Scientist: The target is a DUF4176 domain-containing protein from Butyrivibrio: MEKILPIGSVVKVKNLKKYMMIFGYLQSHGAHPDVCFDYVGVPYPEGNIDLRAHFGFQRSDIEQVVFEGYRDDDFEGIEKLFEIKDTYMKEKRKGEENQ

The starting nanobody, numbered sequentially along the chain, is: QVKLQQSGGGLVQPGGSLRLSCAASESMLDFLFVGWYRQAPGNQRELVATIEGPGYPSYADSVKGRFTISRDNAKNTVYLQMNNLEPGDTAVYYCNLGYISAEAEFEQYWGQGTQVTVSS

Structure prediction before any mutation:
Amino acid sequence: MEKILPIGSVVKVKNLKKYMMIFGYLQSHGAHPDVCFDYVGVPYPEGNIDLRAHFGFQRSDIEQVVFEGYRDDDFEGIEKLFEIKDTYMKEKRKGEENQ
Amino acid sequence: QVKLQQSGGGLVQPGGSLRLSCAASESMLDFLFVGWYRQAPGNQRELVATIEGPGYPSYADSVKGRFTISRDNAKNTVYLQMNNLEPGDTAVYYCNLGYISAEAEFEQYWGQGTQVTVSS
Repeated sequence: MEKILPIGSVVKVKNLKKYMMIFGYLQSHGAHPDVCFDYVGVPYPEGNIDLRAHFGFQRSDIEQVVFEGYRDDDFEGIEKLFEIKDTYMKEKRKGEENQ
Repeated sequence: QVKLQQSGGGLVQPGGSLRLSCAASESMLDFLFVGWYRQAPGNQRELVATIEGPGYPSYADSVKGRFTISRDNAKNTVYLQMNNLEPGDTAVYYCNLGYISAEAEFEQYWGQGTQVTVSS
């Protein structure tokens, strides 16, 4: 399981020149109400200047971690939520193959 | 200034296909939002398809399975492939691209519009 990045991490996401700062987890976003994104980001350095400049992305979309944000023991709860999502997505994929 | 040039519309019979293009004067990598809207006479402009972020497409329910949005970063162009066209798809189609300006403001640019007419 890939390392989960804390909020405040700055990343390079594929197909975009701007760096994005992670500010949310495990959310649907914008035009994708049926997709659970690993991360939601805002543009760096501008931040949360406009809701239309937010977007979701997956761990697999990250090309480079520019800065890794703060984590402590409270972050363990977030890591567990990702484990639950990963298990759910694996089980959902198996169910779709059987139907 | 970003300039958008649309092409590819026209008249087609039901069941036919068209491919719309929207070429941008700036790098496609600068845009955080890429979308197609349409407006039929007497109706409000509605969102048809989007690509957000690294490349996540989304579609209005009325076009799912028939329309495909895509982009070609090398050509700075976004496409809307429209298959199995229906009379209800008749509208002027607009591309819309959004980015963050040097003044840290979200700005949108619209193409000039392309007429699509589906009639038997």

Colleague: Every structure and outcome here is a prediction, with no measured binding behind it.

Scientist: Take L29R/P54E/F106Y. Leu29 in CDR1 contacts target Asn15 and Lys17. Pro54 in CDR2 rests against target Val13, Lys14, Phe55, Phe57 and Asp61, and Phe106 in CDR3 against target Asp50, Arg52 and Ala53.

Colleague: This mutant ranks far worse, with no reliable binding pose. Glu54 may be bringing charge into a largely hydrophobic patch beside an aspartate, though any of the three substitutions could be responsible.

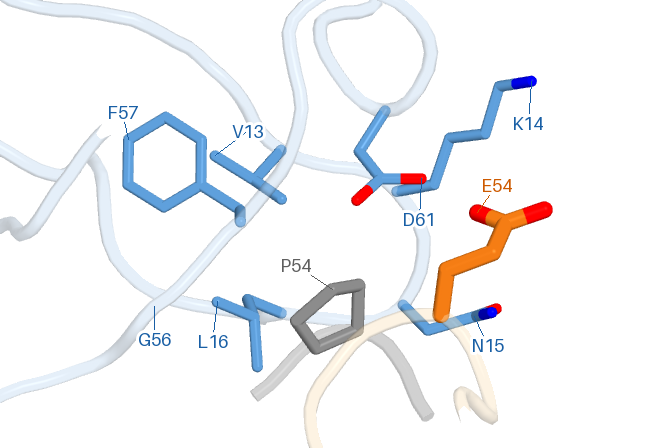
P54E near target Val13, Phe57 and Asp61, with the old side chain gray, the new one orange and target residues blue. Only one of the repeated predictions is pictured each time, with dashes for its possible hydrogen bonds; a bond that most other predictions lack is treated as absent in the text.

Scientist: What about L29E/P57I/A104K? Leu29 shares a backbone hydrogen bond with target Lys17. Pro57 only grazes target His32, and Ala104 grazes target Glu46 and Ile49.

Colleague: It is a better predicted binder and becomes the template. Glu29 keeps that bond and now packs against Lys17, while Lys104 forms a salt bridge with target Glu46. Complementary charges plausibly outweigh Lys104's closeness to target Lys18 and a lost hydrogen bond from framework Asn73 to target Asn15.

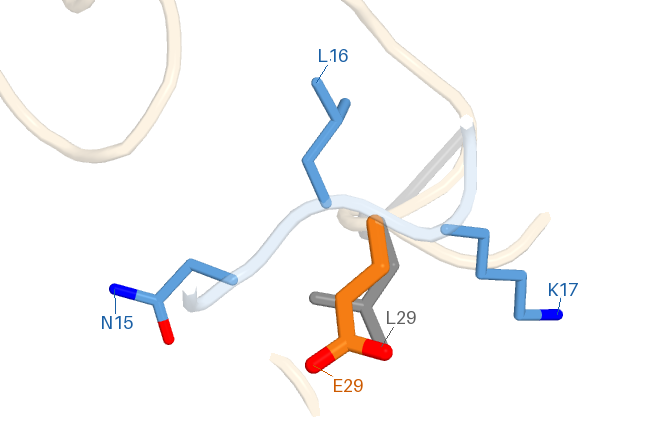
L29E beside target Asn15, Leu16 and Lys17.

Scientist: And G53H/P54A/I100V? Gly53 hardly reaches target Phe55, Pro54 covers its hydrophobic patch, and Ile100 lies against target Lys18, Pro43, Glu46 and Ile49.

Colleague: That ranks far worse and cannot be placed with confidence. Alanine and valine both remove nonpolar surface, which may weaken the packing.

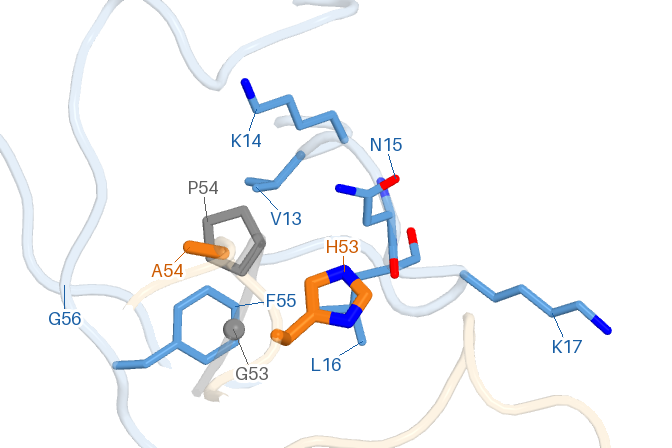
G53H/P54A near target Val13, Asn15 and Phe55.

Scientist: Then P54F/I57V? Besides its packing, Pro54 hydrogen-bonds through its backbone to target Asn15. Ile57 just brushes target His32.

Colleague: The result is a far poorer predicted binder, its pose uncertain. Phenylalanine is hydrophobic, but may be too bulky for the space proline occupies.

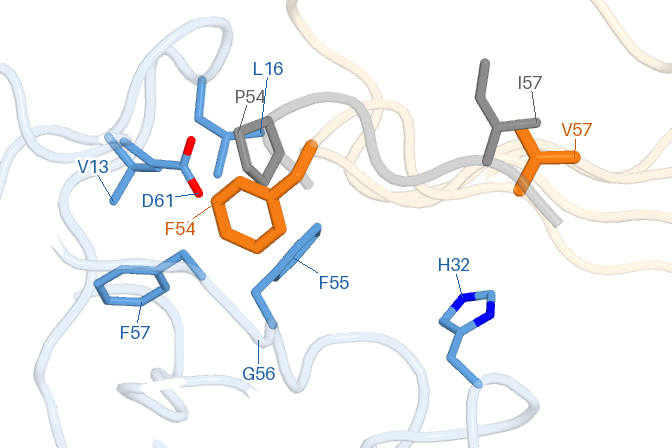
P54F/I57V with target Val13, His32, Phe55 and Phe57.

Scientist: How does F33Y/G53H/P54A fare? Phe33 in CDR1 leans on target Arg52, and Gly53 and Pro54 sit by target Phe55 as before.

Colleague: It ranks better, so it is the new template. His53 takes over much of proline's role, packing on target Val13, Leu16 and Phe55 and making the backbone hydrogen bond to Asn15. Ala54 touches only target Asp61. Binder Tyr33, Leu32 and Glu52 also gather around Phe55, which likely explains the gain. The same CDR2 pair lost alongside I100V, so Tyr33, keeping Ile100, or both seem to matter.

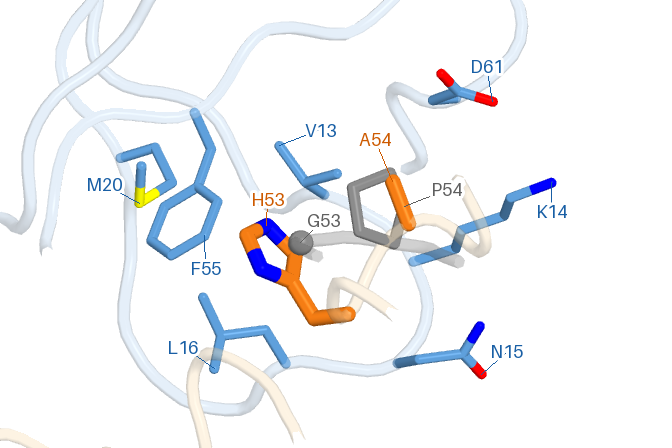
G53H/P54A with target Val13, Leu16, Phe55 and Asp61.

Scientist: Consider S58T/K104R/E105P. Ser58 lightly touches target Ala31 and His32, Lys104 pairs with target Glu46, and Glu105 skims target Ile49.

Colleague: Far worse is how it ranks, and no dependable pose emerges. Arginine keeps the charge, so I suspect proline's constraint on the CDR3 backbone or threonine's extra methyl group.

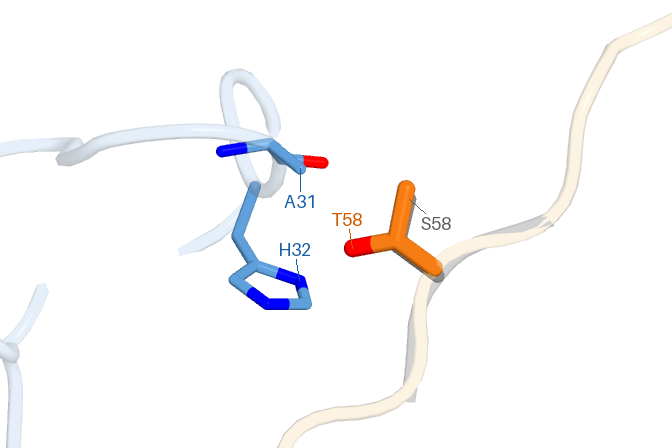
S58T beside target Ala31 and His32.

Scientist: What of M28L/Y33L/Y56R? Met28 grazes target Asn15, and Tyr33 rests on target Phe55. Tyr56 packs against target His32, Phe37 and Asp61, hydrogen-bonding to the last.

Colleague: This is a much poorer predicted binder, without a trustworthy pose. Arginine could in principle pair with Asp61, but it probably cannot replace a flat ring among aromatic neighbors.

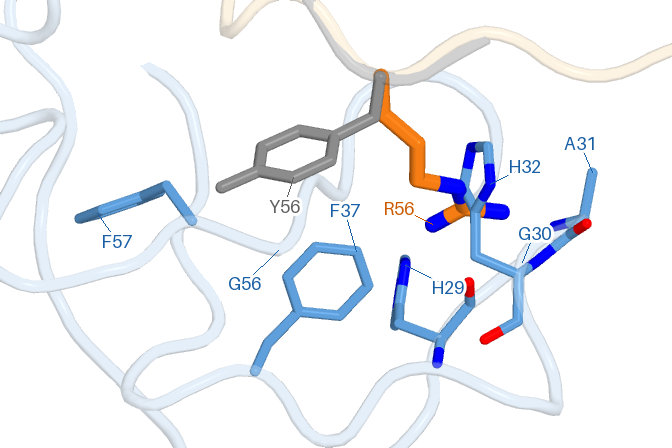
Y56R near target His32, Phe37 and Phe57.

Scientist: Suppose we take S27Q/L32V/S58Q. Ser27 and Ser58 make only glancing contacts, with target Lys17 and with target Ala31 and His32. Leu32 packs against target Leu16, Ala53 and Phe55.

Colleague: The mutant ranks far worse, and its placement is unclear. Valine may be too short to reach across that nonpolar surface, although the glutamines could also contribute.

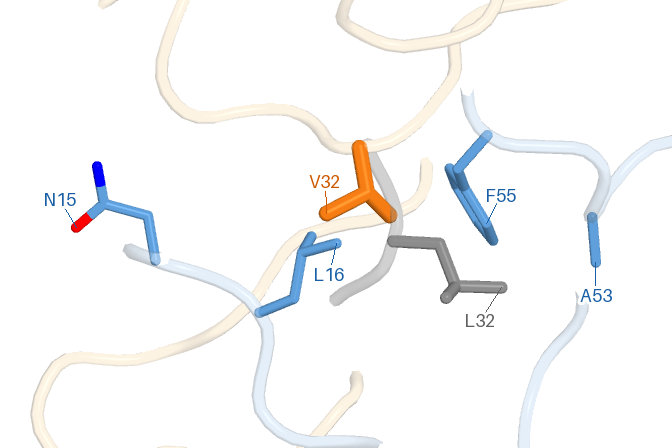
L32V with target Leu16, Ala53 and Phe55.

Scientist: And E29R/Y33N/F106Y? Glu29 lies on target Asn15 and Lys17, Tyr33 on target Phe55, and Phe106 on target Asp50 and Arg52.

Colleague: It ranks far worse. All three keep their partners, but Arg29 comes close to target Lys12, and binder Leu32 loses target Ala53. Charge repulsion is a plausible cause, as is a small polar asparagine against Phe55.

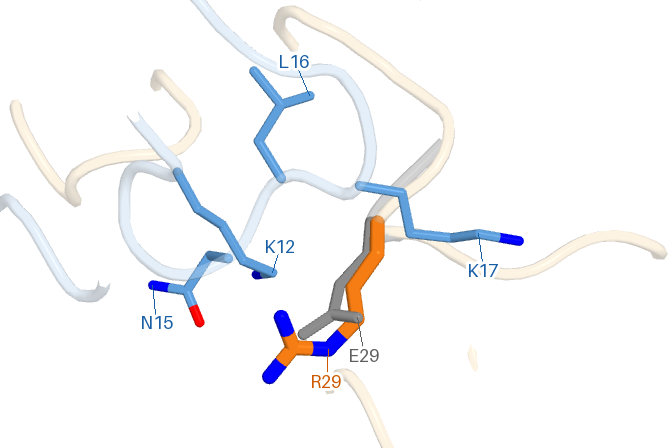
E29R near target Lys12, Asn15 and Lys17.

Scientist: What happens with A54D/F106K? Ala54 touches target Asp61, and Phe106 covers target Asp50 and Arg52.

Colleague: We get a far poorer predicted binder with no settled pose. Each substitution risks putting like charges together: Asp54 by target Asp61, and Lys106 by target Arg52.

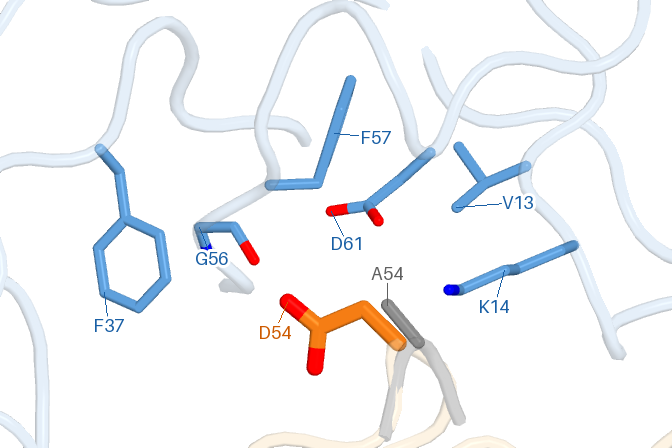
A54D near target Val13, Phe57 and Asp61.

Scientist: Take H53R/S58L/K104H. His53 nestles among target Val13, Leu16 and Phe55, Ser58 brushes target Ala31 and His32, and Lys104 bridges to target Glu46.

Colleague: This one ranks much worse, with its pose unresolved. Arg53 would bring positive charge to a hydrophobic spot flanked by target lysines, and the mostly neutral His104 would probably give up the salt bridge.

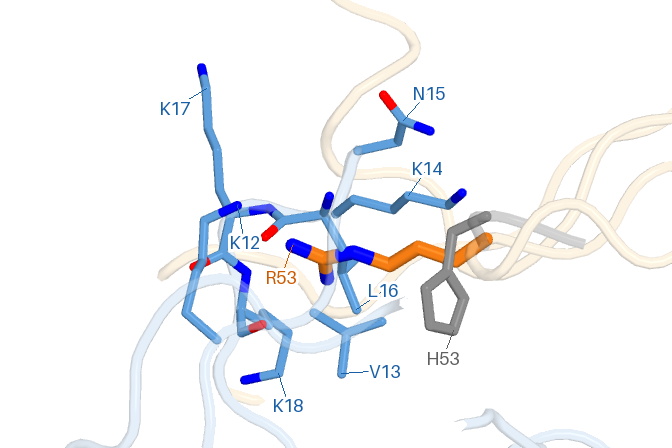
H53R near target Val13, Lys14, Leu16 and Lys17.

Scientist: How about M28L/Y33I? Met28 has its faint contact with target Asn15, and Tyr33 sits against target Phe55.

Colleague: It is a better predicted binder, and the template now carries both substitutions. The new residues keep the same partners, while binder Leu32 loses target Ala53, so the contacts don't explain the gain. Position 33 evidently need not be aromatic. Leu28 is also tolerated here, which points toward Y33L or Y56R in the earlier mutant.

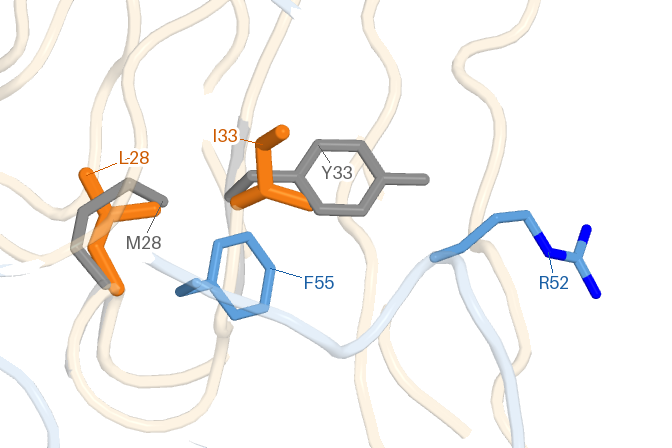
M28L/Y33I with target Arg52 and Phe55.

Scientist: And A54Y/I57V? Ala54 meets target Asp61, while Ile57 scarcely touches target His32.

Colleague: That pair ranks far worse and yields no convincing pose. A large ring at 54 may again cause crowding, but both such mutants also carry I57V, so the effects cannot be separated.

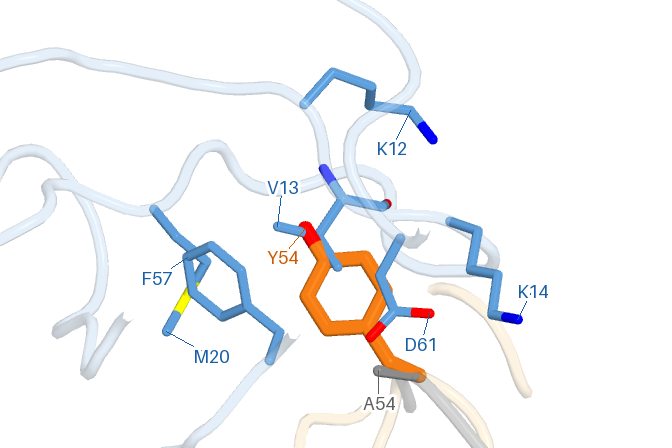
A54Y near target Val13, Phe57 and Asp61.

Scientist: What about L28Q/F31M/S58V? Leu28 and Phe31 skim target Asn15 and Leu16, respectively. In this template, Ser58 hydrogen-bonds to the backbone of target Ala31.

Colleague: A far poorer predicted binder results, with an indeterminate pose. Valine has no hydroxyl for that bond, and the other substitutions might disturb CDR1's shape.

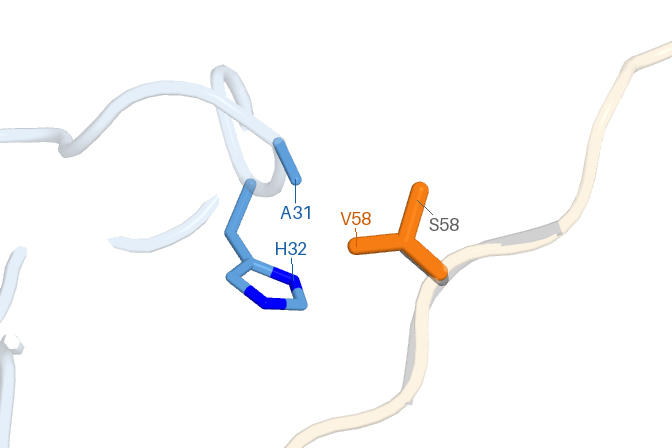
S58V next to target Ala31 and His32.

Scientist: Consider L32Y/I33F/A54H. Leu32 packs on target Leu16 and Phe55, Ile33 on that same Phe55, and Ala54 on target Asp61.

Colleague: It ranks far worse, and the pose is doubtful. Three added rings may overfill the site. The starting design already has Phe33, so I suspect the other two more.

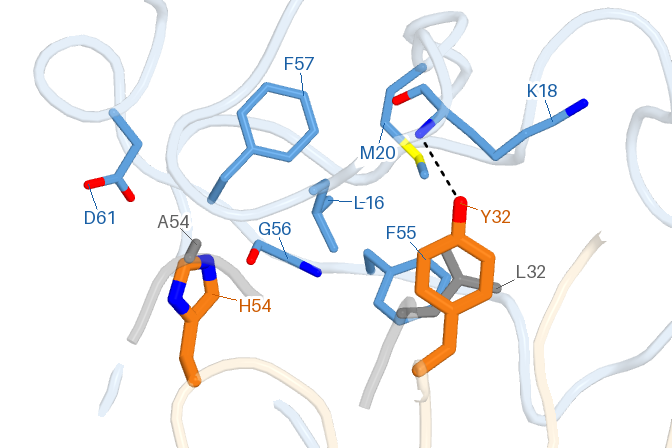
L32Y/A54H with target Leu16, Phe55, Phe57 and Asp61.

Scientist: Then E29S/D30N/I57W? Glu29 lies against target Asn15 and Lys17, Asp30 forms a salt bridge with that lysine, and Ile57 grazes target His32.

Colleague: The mutant is a much poorer predicted binder and lacks a credible pose. Removing both acids beside Lys17 probably costs electrostatic attraction, though tryptophan's bulk may also interfere.

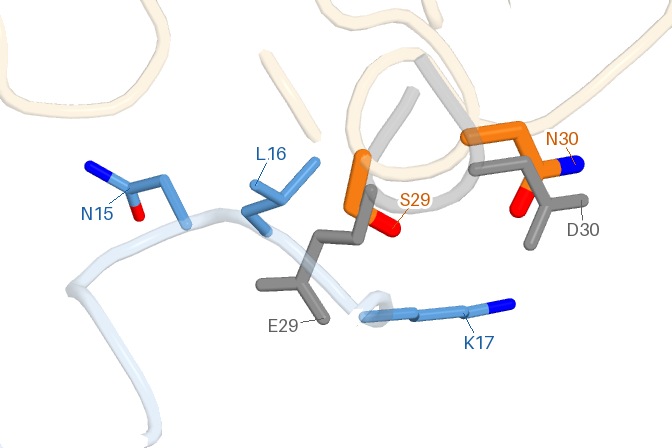
E29S/D30N beside target Asn15, Leu16 and Lys17.

Scientist: What does L32K/Y56T/F106Y do? Leu32 contacts target Leu16 and Phe55, Tyr56 target His32, Phe37 and Asp61, and Phe106 target Asp50, Arg52 and Ala53.

Colleague: It ranks far worse, with no clear placement. Lys32 would put charge against nonpolar residues, and Thr56 is likely too short to replace tyrosine's packing and hydrogen bond. Tyr106 appears in three losing mutants, but never alone.

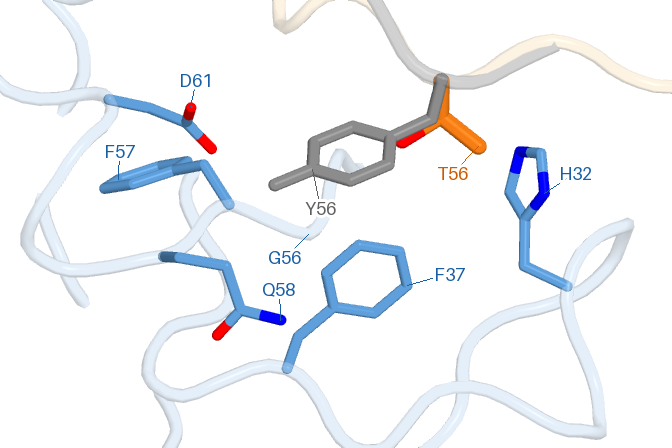
Y56T near target His32, Phe37 and Asp61.

Scientist: And L32R/E105D/F106G? Leu32 and Phe106 have the contacts just described, and Glu105 hardly touches target Ile49.

Colleague: This is a far poorer predicted binder, again without a reliable pose. Arg32 would face hydrophobic residues near target Lys18, and glycine removes the whole side chain at 106. Either could account for it.

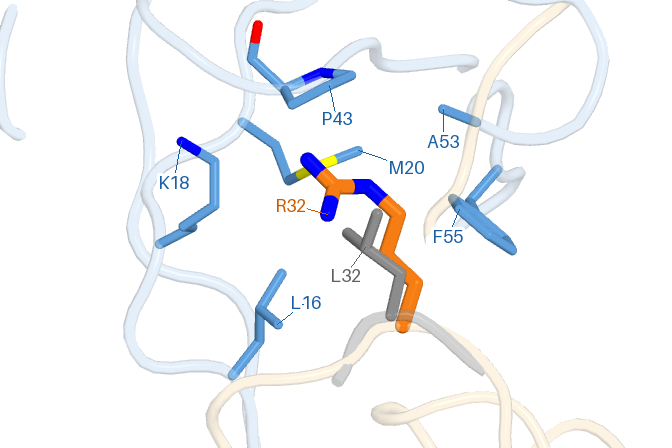
L32R near target Leu16, Lys18 and Phe55.

Scientist: Which design comes out best overall?

Colleague: The template carrying M28L/L29E/F33I/G53H/P54A/P57I/A104K. It ranks far better than the starting nanobody, and its interface is predicted with confidence. Its sequence is: QVKLQQSGGGLVQPGGSLRLSCAASESLEDFLIVGWYRQAPGNQRELVATIEHAGYISYADSVKGRFTISRDNAKNTVYLQMNNLEPGDTAVYYCNLGYISAEKEFEQYWGQGTQVTVSS

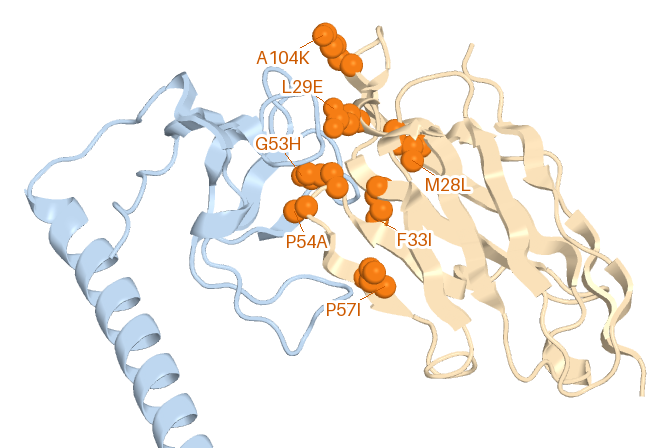
The final complex, with the target pale blue, the binder pale orange and side chains that differ from the start as orange spheres.

Scientist: So what does this target want from a binder?

Colleague: The predictions favor close packing around target Val13, Leu16 and Phe55, supplied by binder Leu32, Ile33 and His53, with a small residue at 54. Tyr56 adds a ring against target His32 and Phe37 and a hydrogen bond to Asp61, while Ser58 offers a hydroxyl to the backbone of target Ala31. In CDR3, hydrophobic Ile100 covers target Pro43, and Phe106 lies over target Asp50, Arg52 and Ala53.

Around that core, they favor complementary charges: acids at binder positions 29 and 30 for target Lys17, and lysine at 104 for target Glu46. They disfavor positive charge at 29, 32 or 53, acids or large rings at 54, and losing the aromatic ring at 56 or 106. Every mutant combines substitutions, so these preferences for individual positions remain inferences.